# Antibody Fv mutants against an Actinomycetota primosomal protein

Target primosomal protein: MAQDPRNALSQLMAALERHLEAVSSKRNDDDATVEQAYYQLEDAFLNYEEALGEKYGEYLPIALAEDEE

Starting Fv, with each chain numbered sequentially: VH: EVQLVQSGAEVKKPGSSVKVSCKASGYNINSYGTNWVRQAPGQGLEWMGEINFYYGSLFYAQKFQGRVTITADKSTSTAYMELSSLRSEDTAVYYCARDGGSYPPSKYMAYWGQGTTVTVSS VL: DIQMTQSPSSLSASVGDRVTITCRISENAHRRLAWYQQKPGKAPKLLIYAASNLADGVPSRFSGSGSGTDFTLTISSLQPEDFATYYCQHYYFDSTTFGQGTKLEIK

A model of the two together, with the target as the first chain:
Amino acid sequence: MAQDPRNALSQLMAALERHLEAVSSKRNDDDATVEQAYYQLEDAFLNYEEALGEKYGEYLPIALAEDEE
Amino acid sequence: EVQLVQSGAEVKKPGSSVKVSCKASGYNINSYGTNWVRQAPGQGLEWMGEINFYYGSLFYAQKFQGRVTITADKSTSTAYMELSSLRSEDTAVYYCARDGGSYPPSKYMAYWGQGTTVTVSS
Amino acid sequence: DIQMTQSPSSLSASVGDRVTITCRISENAHRRLAWYQQKPGKAPKLLIYAASNLADGVPSRFSGSGSGTDFTLTISSLQPEDFATYYCQHYYFDSTTFGQGTKLEIK
Repeated sequence: MAQDPRNALSQLMAALERHLEAVSSKRNDDDATVEQAYYQLEDAFLNYEEALGEKYGEYLPIALAEDEE
Repeated sequence: EVQLVQSGAEVKKPGSSVKVSCKASGYNINSYGTNWVRQAPGQGLEWMGEINFYYGSLFYAQKFQGRVTITADKSTSTAYMELSSLRSEDTAVYYCARDGGSYPPSKYMAYWGQGTTVTVSS
Repeated sequence: DIQMTQSPSSLSASVGDRVTITCRISENAHRRLAWYQQKPGKAPKLLIYAASNLADGVPSRFSGSGSGTDFTLTISSLQPEDFATYYCQHYYFDSTTFGQGTKLEIK
């Protein structure tokens, strides 16, 4: 069951802020925070899109990058 | 060519320690995580931990916390896993594995070492 | 703790058959799931990452699907070299869990 869209939005905004803070503060010997922030941002984005879709039938104009190498 | 070459088989007594090496070639060890996974005879795969120099991270599976130490020497491109206080149930093949990359983080295991058999018997 | 269950635990099939193996996870993995093939005495080999992306050098008869909690590995036309044990893996930034394995045997 998807979250309420307002709550999911708040979590996504916080994840974006943490990711930017982690990236802007990155150092060679203590950057595990960037990795965690990346995964948590991905989770929050997907949760928000699911909440929008479930409650309102709405899609975001943003797609995640494909995992191609 | 990406390769991970592990040290040879070990026979150990209960209560001792074992240290397995994993020499990486064909890539920059600073750009990828190195994982350790074990497999007891006839059993499935069991993750032990990961070291990642790109992020400066070191994670251990809860089951092994306190008994496993994962390290690496960047100058020789070699990772190590040491397991202490060995018991018979630690008899297994131990693998090192490189992940898919650190940016973006990709924690699946793209390349594996050949495995190191550790036998713990009295 | 994440619970991962593969189904079936084992199966027998003939060359040419279509084979489906499933992996169920107790938490929402989104698409952070990989599949591996392992032959006796050998290291595992990556087949699929991110639920559905085929790893380099893996034949196109292998495919992955699913997201969230239910995932499937499909072999569209079984070949003699495909008899092996298959594992799913959930991954996250600080942890990894493997399924218990599915042994695929020749009939």

All structures and binding outcomes here are computed predictions, not measurements.

## Heavy p.Gly56His/p.Ser106Arg, light p.His30Arg

In the starting design, the first reference, heavy Gly56 (CDR-H2) grazes target Asp29, heavy Ser106 (CDR-H3) grazes target Tyr39, and light His30 (CDR-L1) lies against target Asp43 and Leu46. For this mutant, the predicted binding verdict is favorable, and it becomes the reference.

Light Arg30 keeps that packing, adding a salt bridge to target Asp43 and a hydrogen bond to Asn47. Heavy His56 and Arg106 make little contact. Light Arg31 now pairs with target Asp67, and heavy Pro105 gains a backbone hydrogen bond to target Tyr39, while heavy Tyr55 loses its bonds to target Asp31 and Ala32. Added positive charge plausibly suits this acidic surface, though no mutation is isolated.

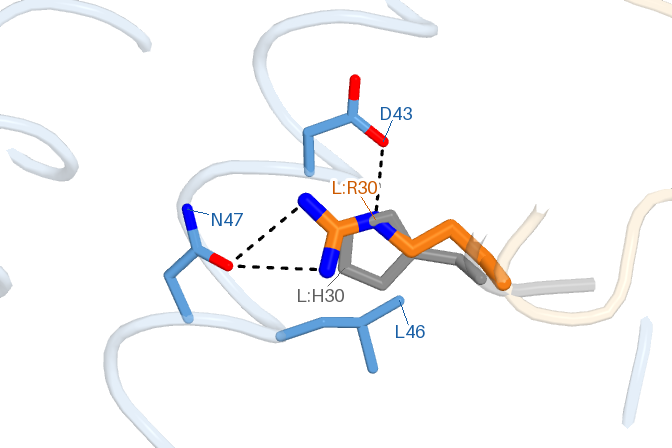
Light p.His30Arg, with the old side chain gray, the new one orange, and target Asp43, Leu46 and Asn47 blue. In every panel, a dashed line is a polar contact in that particular model; a bond that most other predictions lack is treated as absent in the text.

## Heavy p.Tyr55Phe/p.Arg106Ser, light p.Phe93Tyr

Heavy Tyr55 rests on target Val34 and Glu35, heavy Arg106 brushes target Tyr39 and Glu66, and light Phe93 (CDR-L3) covers target Glu35, Gln36 and Tyr39. With these mutations, predicted binding stays about where it was, and none is kept. Both rings retain their partners, suggesting that a hydroxyl matters little at either site. Heavy Ser106 remains peripheral.

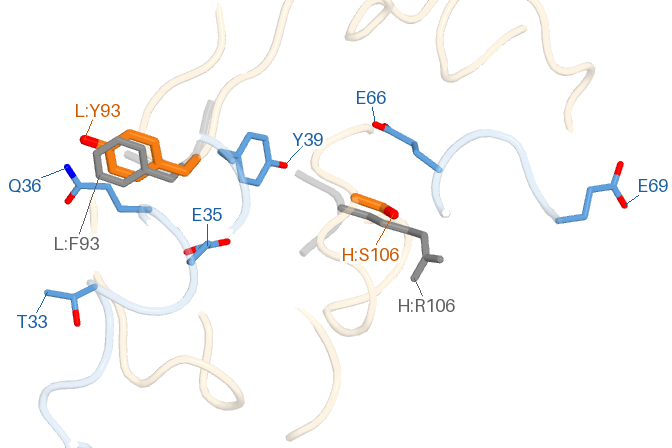
Light p.Phe93Tyr and heavy p.Arg106Ser with target Glu35, Gln36, Tyr39 and Glu66.

## Heavy p.Pro105Ala, light p.Arg30Tyr/p.Arg32Asn

Heavy Pro105 nestles against target Tyr38 and Tyr39. Light Arg30 engages target Asp43, Leu46 and Asn47, while light Arg32 (CDR-L1) forms salt bridges with target Glu42 and Asp43 and contacts the ring and backbone of Tyr39. For predicted binding, the combination is strongly detrimental. No reliable complex emerges, perhaps because charge pairing and proline packing are disrupted together.

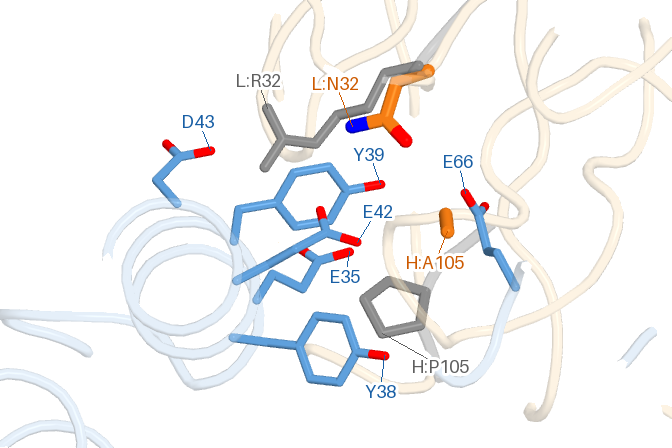
Heavy p.Pro105Ala and light p.Arg32Asn, overlaid on the reference pose, with target Tyr38, Tyr39, Glu42 and Asp43.

## Heavy p.Pro105Tyr

Here heavy Pro105, the partner of target Tyr38 and Tyr39, changes alone. Introducing tyrosine greatly decreases predicted affinity and leaves the binding mode unresolved. Proline restricts backbone geometry, so its compact ring may both shape CDR-H3 and fit where a larger one cannot.

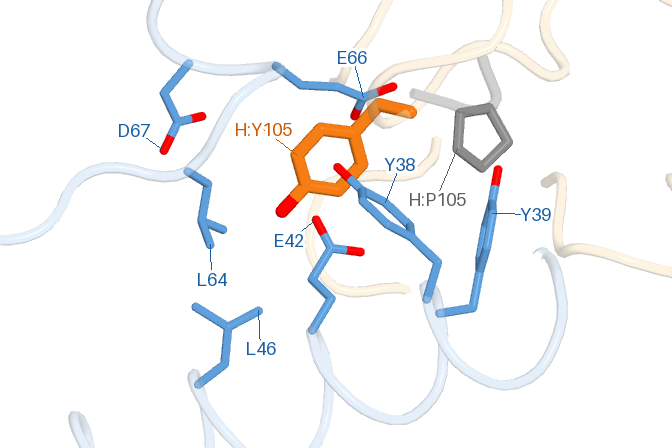
Heavy p.Pro105Tyr, overlaid on the reference pose, with target Tyr38, Tyr39 and Glu42.

## Heavy p.Tyr55Arg/p.Pro105Phe

Heavy Tyr55 contacts target Val34 and Glu35, and heavy Pro105 meets the target's adjacent tyrosines. The computed verdict on this pair is highly unfavorable, with no dependable pose. Phenylalanine may reproduce tyrosine's difficulty at heavy 105, but the effect of heavy Arg55 cannot be separated.

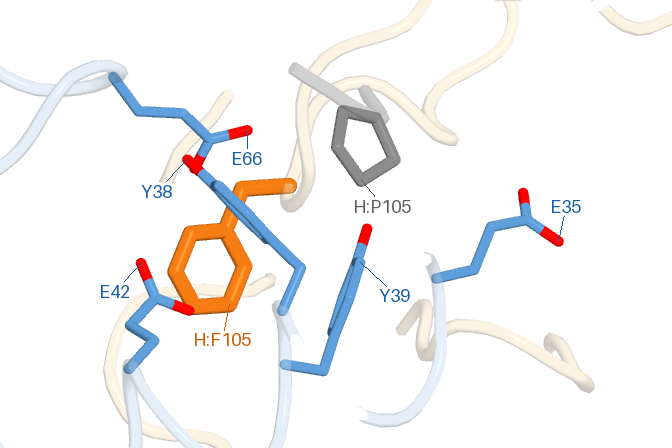
Heavy p.Pro105Phe, overlaid on the reference pose, with target Glu35, Tyr38 and Tyr39.

## Heavy p.His56Tyr/p.Pro105Phe, light p.Arg31Tyr

Heavy His56 has no stable partner, heavy Pro105 sits against target Tyr38 and Tyr39, and light Arg31 (CDR-L1) pairs with target Asp67. Modelled binding gets much worse, and the Fv cannot be placed with confidence. Losing the proline, the salt bridge or both could be responsible.

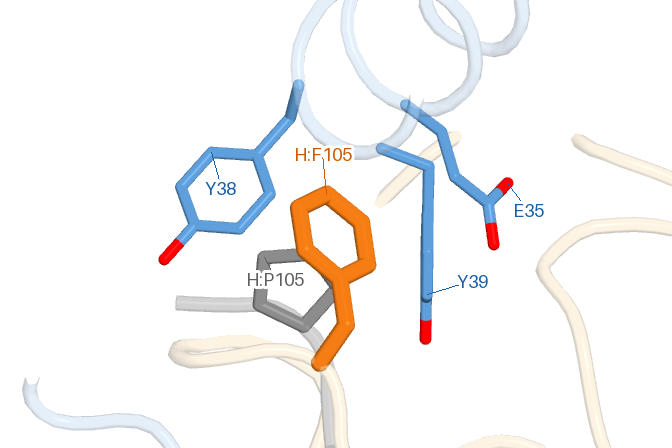
Heavy p.Pro105Phe with target Glu35, Tyr38 and Tyr39.

## Heavy p.Tyr54Glu

Heavy Tyr54 (CDR-H2) only skims target Lys26. For predicted binding, glutamate is roughly neutral, and the reference stands. Heavy Glu54 grazes target Asp31, heavy His56 settles against that residue, and heavy Tyr55 regains a backbone hydrogen bond to target Ala32. This edge position apparently tolerates a negative charge.

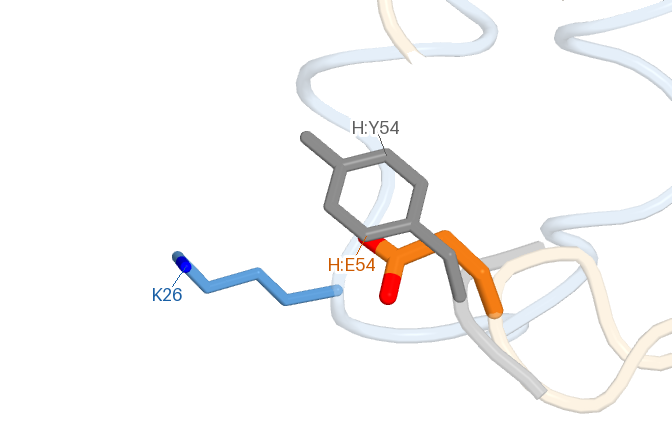
Heavy p.Tyr54Glu with target Lys26.

## Heavy p.Tyr54Trp/p.Arg106His, light p.Phe93Met

Heavy Tyr54 and Arg106 make only glancing contacts, whereas light Phe93 lies across target Glu35, Gln36 and Tyr39. Introducing these mutations sharply lowers predicted affinity, and no trustworthy pose remains. Flexible methionine may replace a flat ring poorly, although the heavy mutations could also contribute.

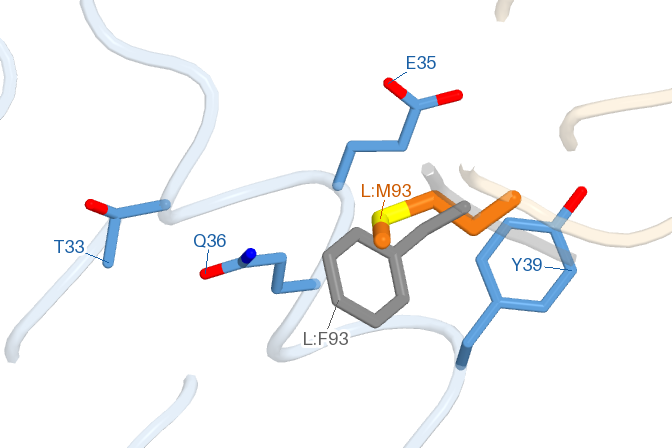
Light p.Phe93Met with target Glu35, Gln36 and Tyr39.

## Light p.Arg32Trp

Light Arg32 contacts target Tyr39 and bridges Glu42 and Asp43. For tryptophan, the predicted verdict is strongly unfavorable, without a credible complex. An indole offers packing surface but no positive charge, which these neighboring carboxylates probably require.

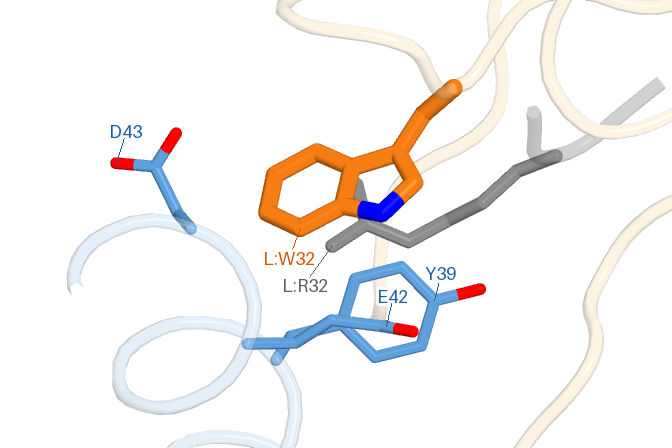
Light p.Arg32Trp with target Tyr39, Glu42 and Asp43.

## Heavy p.Arg106Tyr, light p.Tyr92Gln

Heavy Arg106 lightly contacts target Tyr39 and Glu66. Light Tyr92 (CDR-L3) leans on target Tyr39 and hydrogen-bonds to Asp43. With both replaced, predicted binding gets far worse and the pose is uncertain. Glutamine can hydrogen-bond but lacks the ring, a possible cause that cannot be separated from the added bulk of heavy Tyr106.

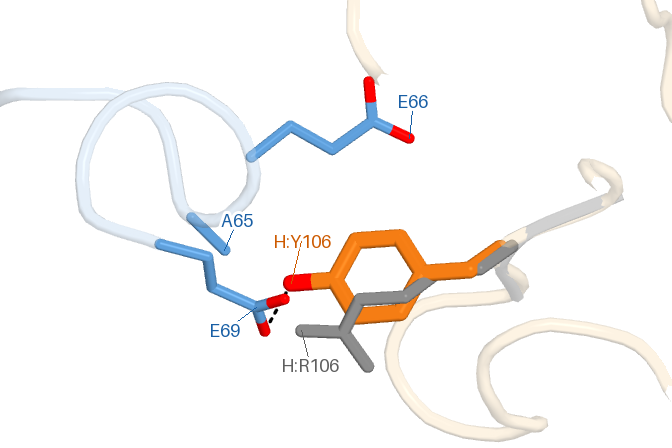
Heavy p.Arg106Tyr with target Ala65, Glu66 and Glu69.

## Light p.Ala50Asn/p.Phe93Asn

Light Ala50 (CDR-L2) abuts target Glu66, and light Phe93 spans target Glu35, Gln36 and Tyr39. For modelled binding, the asparagines are severely detrimental, yielding no convincing arrangement. Like the methionine-containing mutant, this one may miss the ring at light 93, though neither isolates that change.

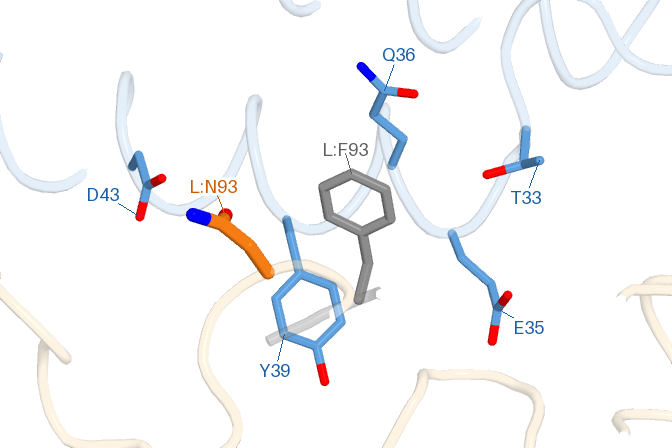
Light p.Phe93Asn, overlaid on the reference pose, with target Glu35, Gln36 and Tyr39.

## Light p.Arg32Tyr/p.Phe93Tyr

Light Arg32 pairs with target Glu42 and Asp43, and both it and light Phe93 touch target Tyr39. Introducing the tyrosines greatly reduces predicted affinity, with no reliable docking. Light Tyr93 is tolerated in an earlier mutant, so the lost arginine is the likelier cause.

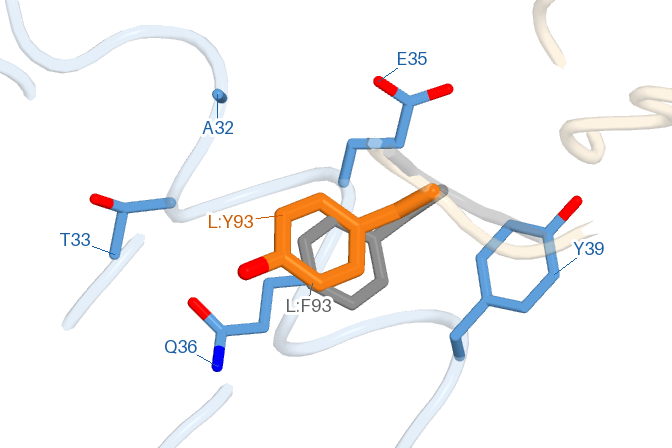
Light p.Phe93Tyr with target Glu35, Gln36 and Tyr39.

## Heavy p.Pro105Leu, light p.Arg32Tyr/p.Tyr91Arg

Heavy Pro105 and light Arg32 both press against target Tyr39, while light Tyr91 (CDR-L3) brushes target Tyr39 and Glu66. The computed verdict is highly unfavorable, and the complex is unresolved. The new arginine evidently does not compensate for changes at two sensitive positions, and its own effect is unknown.

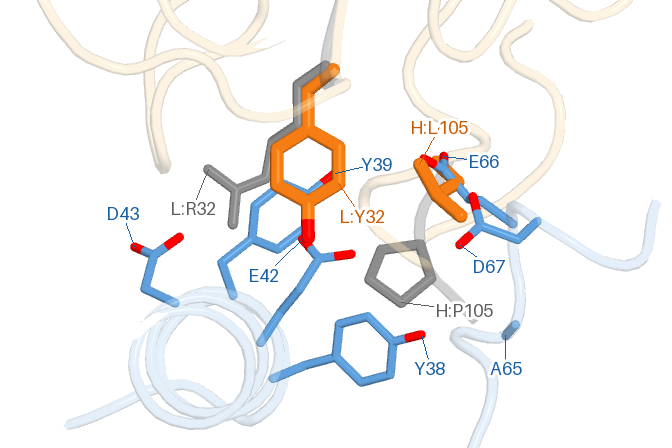
Light p.Arg32Tyr and heavy p.Pro105Leu, overlaid on the reference pose, with target Tyr38, Tyr39, Glu42 and Asp43.

## Light p.Ala50Arg/p.Phe93Tyr

Light Ala50 touches target Glu66, and light Phe93 rests on target Glu35, Gln36 and Tyr39. Here predicted binding gets better, and both mutations enter the reference.

Light Arg50 forms salt bridges with target Glu42, Glu66 and Asp67, while light Tyr93 preserves the ring's contacts. New packing joins heavy Ser57 to target Ala32, heavy Pro104 to target Glu66, and light Tyr91 to target Tyr39. A long cationic side chain reaching this acidic cluster is a plausible explanation, although neither mutation is tested alone.

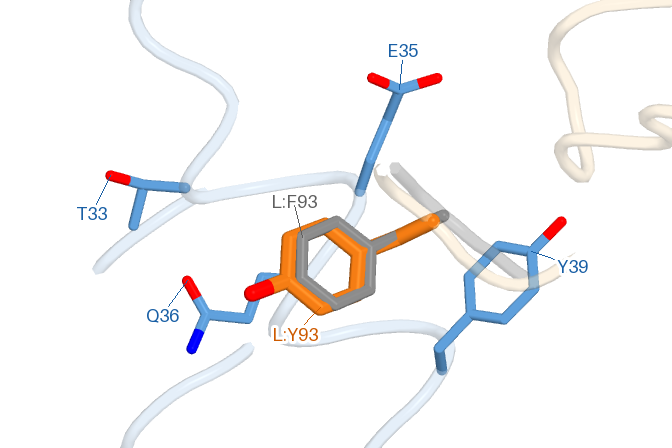
Light p.Phe93Tyr with target Glu35, Gln36 and Tyr39.

## Heavy p.Tyr54Glu

In the updated reference, heavy Tyr54 has no persistent target contact. For predicted binding, glutamate is now beneficial and is carried forward. Heavy Glu54 also lacks a steady partner, although heavy Pro105 gains packing against target Glu35. The contacts do not readily explain why a previously neutral mutation helps in this background.

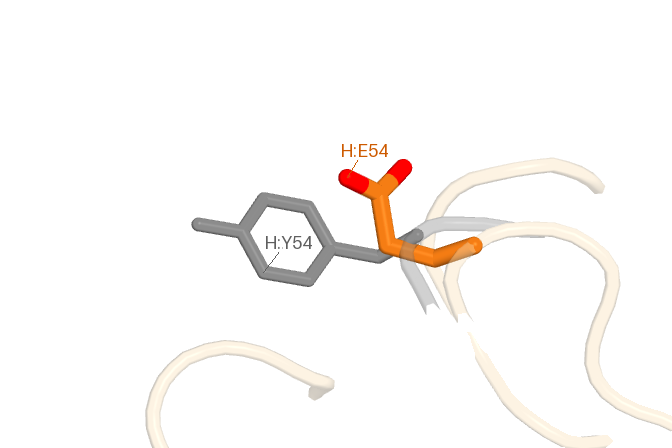
Heavy p.Tyr54Glu, with no target residue near enough to be drawn.

## Light p.Arg32Glu

Light Arg32 still lies against target Tyr39 and pairs with Glu42 and Asp43. Introducing glutamate drastically decreases predicted affinity and gives no well-defined complex. Charge reversal probably turns attraction into repulsion, consistent with the poor predictions for every mutant lacking this arginine.

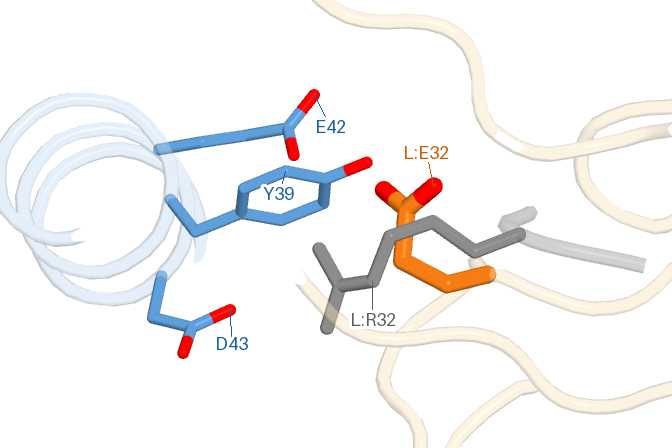
Light p.Arg32Glu with target Tyr39, Glu42 and Asp43.

## Final design and target preferences

The best design carries heavy p.Tyr54Glu/p.Gly56His/p.Ser106Arg and light p.His30Arg/p.Ala50Arg/p.Phe93Tyr. It is predicted to bind far better than the starting Fv, with moderate confidence in the modelled interface.

Final Fv: VH: EVQLVQSGAEVKKPGSSVKVSCKASGYNINSYGTNWVRQAPGQGLEWMGEINFEYHSLFYAQKFQGRVTITADKSTSTAYMELSSLRSEDTAVYYCARDGGSYPPRKYMAYWGQGTTVTVSS VL: DIQMTQSPSSLSASVGDRVTITCRISENARRRLAWYQQKPGKAPKLLIYRASNLADGVPSRFSGSGSGTDFTLTISSLQPEDFATYYCQHYYYDSTTFGQGTKLEIK

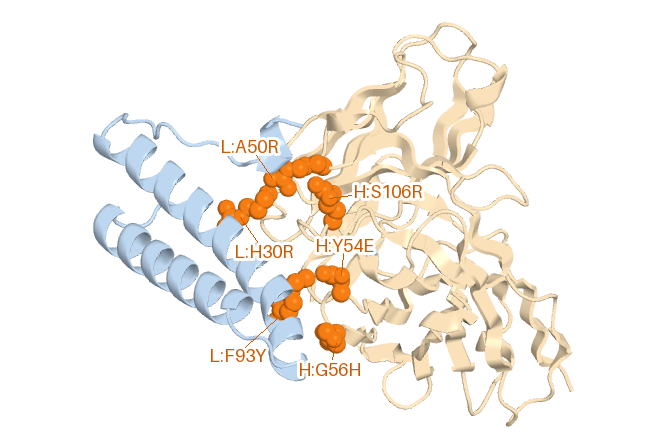
The final complex, with the target pale blue, the binder pale orange, and side chains differing from the start as orange spheres.

The predictions favor positive charge around a core of rings. Light Arg30, Arg31, Arg32 and Arg50 together address target Glu42, Asp43, Glu66 and Asp67, while heavy Arg106 and Lys107 pair with target Glu69 and Glu35, respectively. At target Tyr38 and Tyr39, the favored partners are compact proline at heavy 105 and, against Tyr39, tyrosine at light 92 and phenylalanine or tyrosine at light 93. Peripheral heavy 54 accepts glutamate.

The clearest changes to avoid, each supported by a single mutation, are a bulky ring in place of heavy Pro105 and an aromatic or acidic residue in place of light Arg32. Removing the ring at light 92 or 93 also appears unfavorable, though that evidence comes only from combined mutations.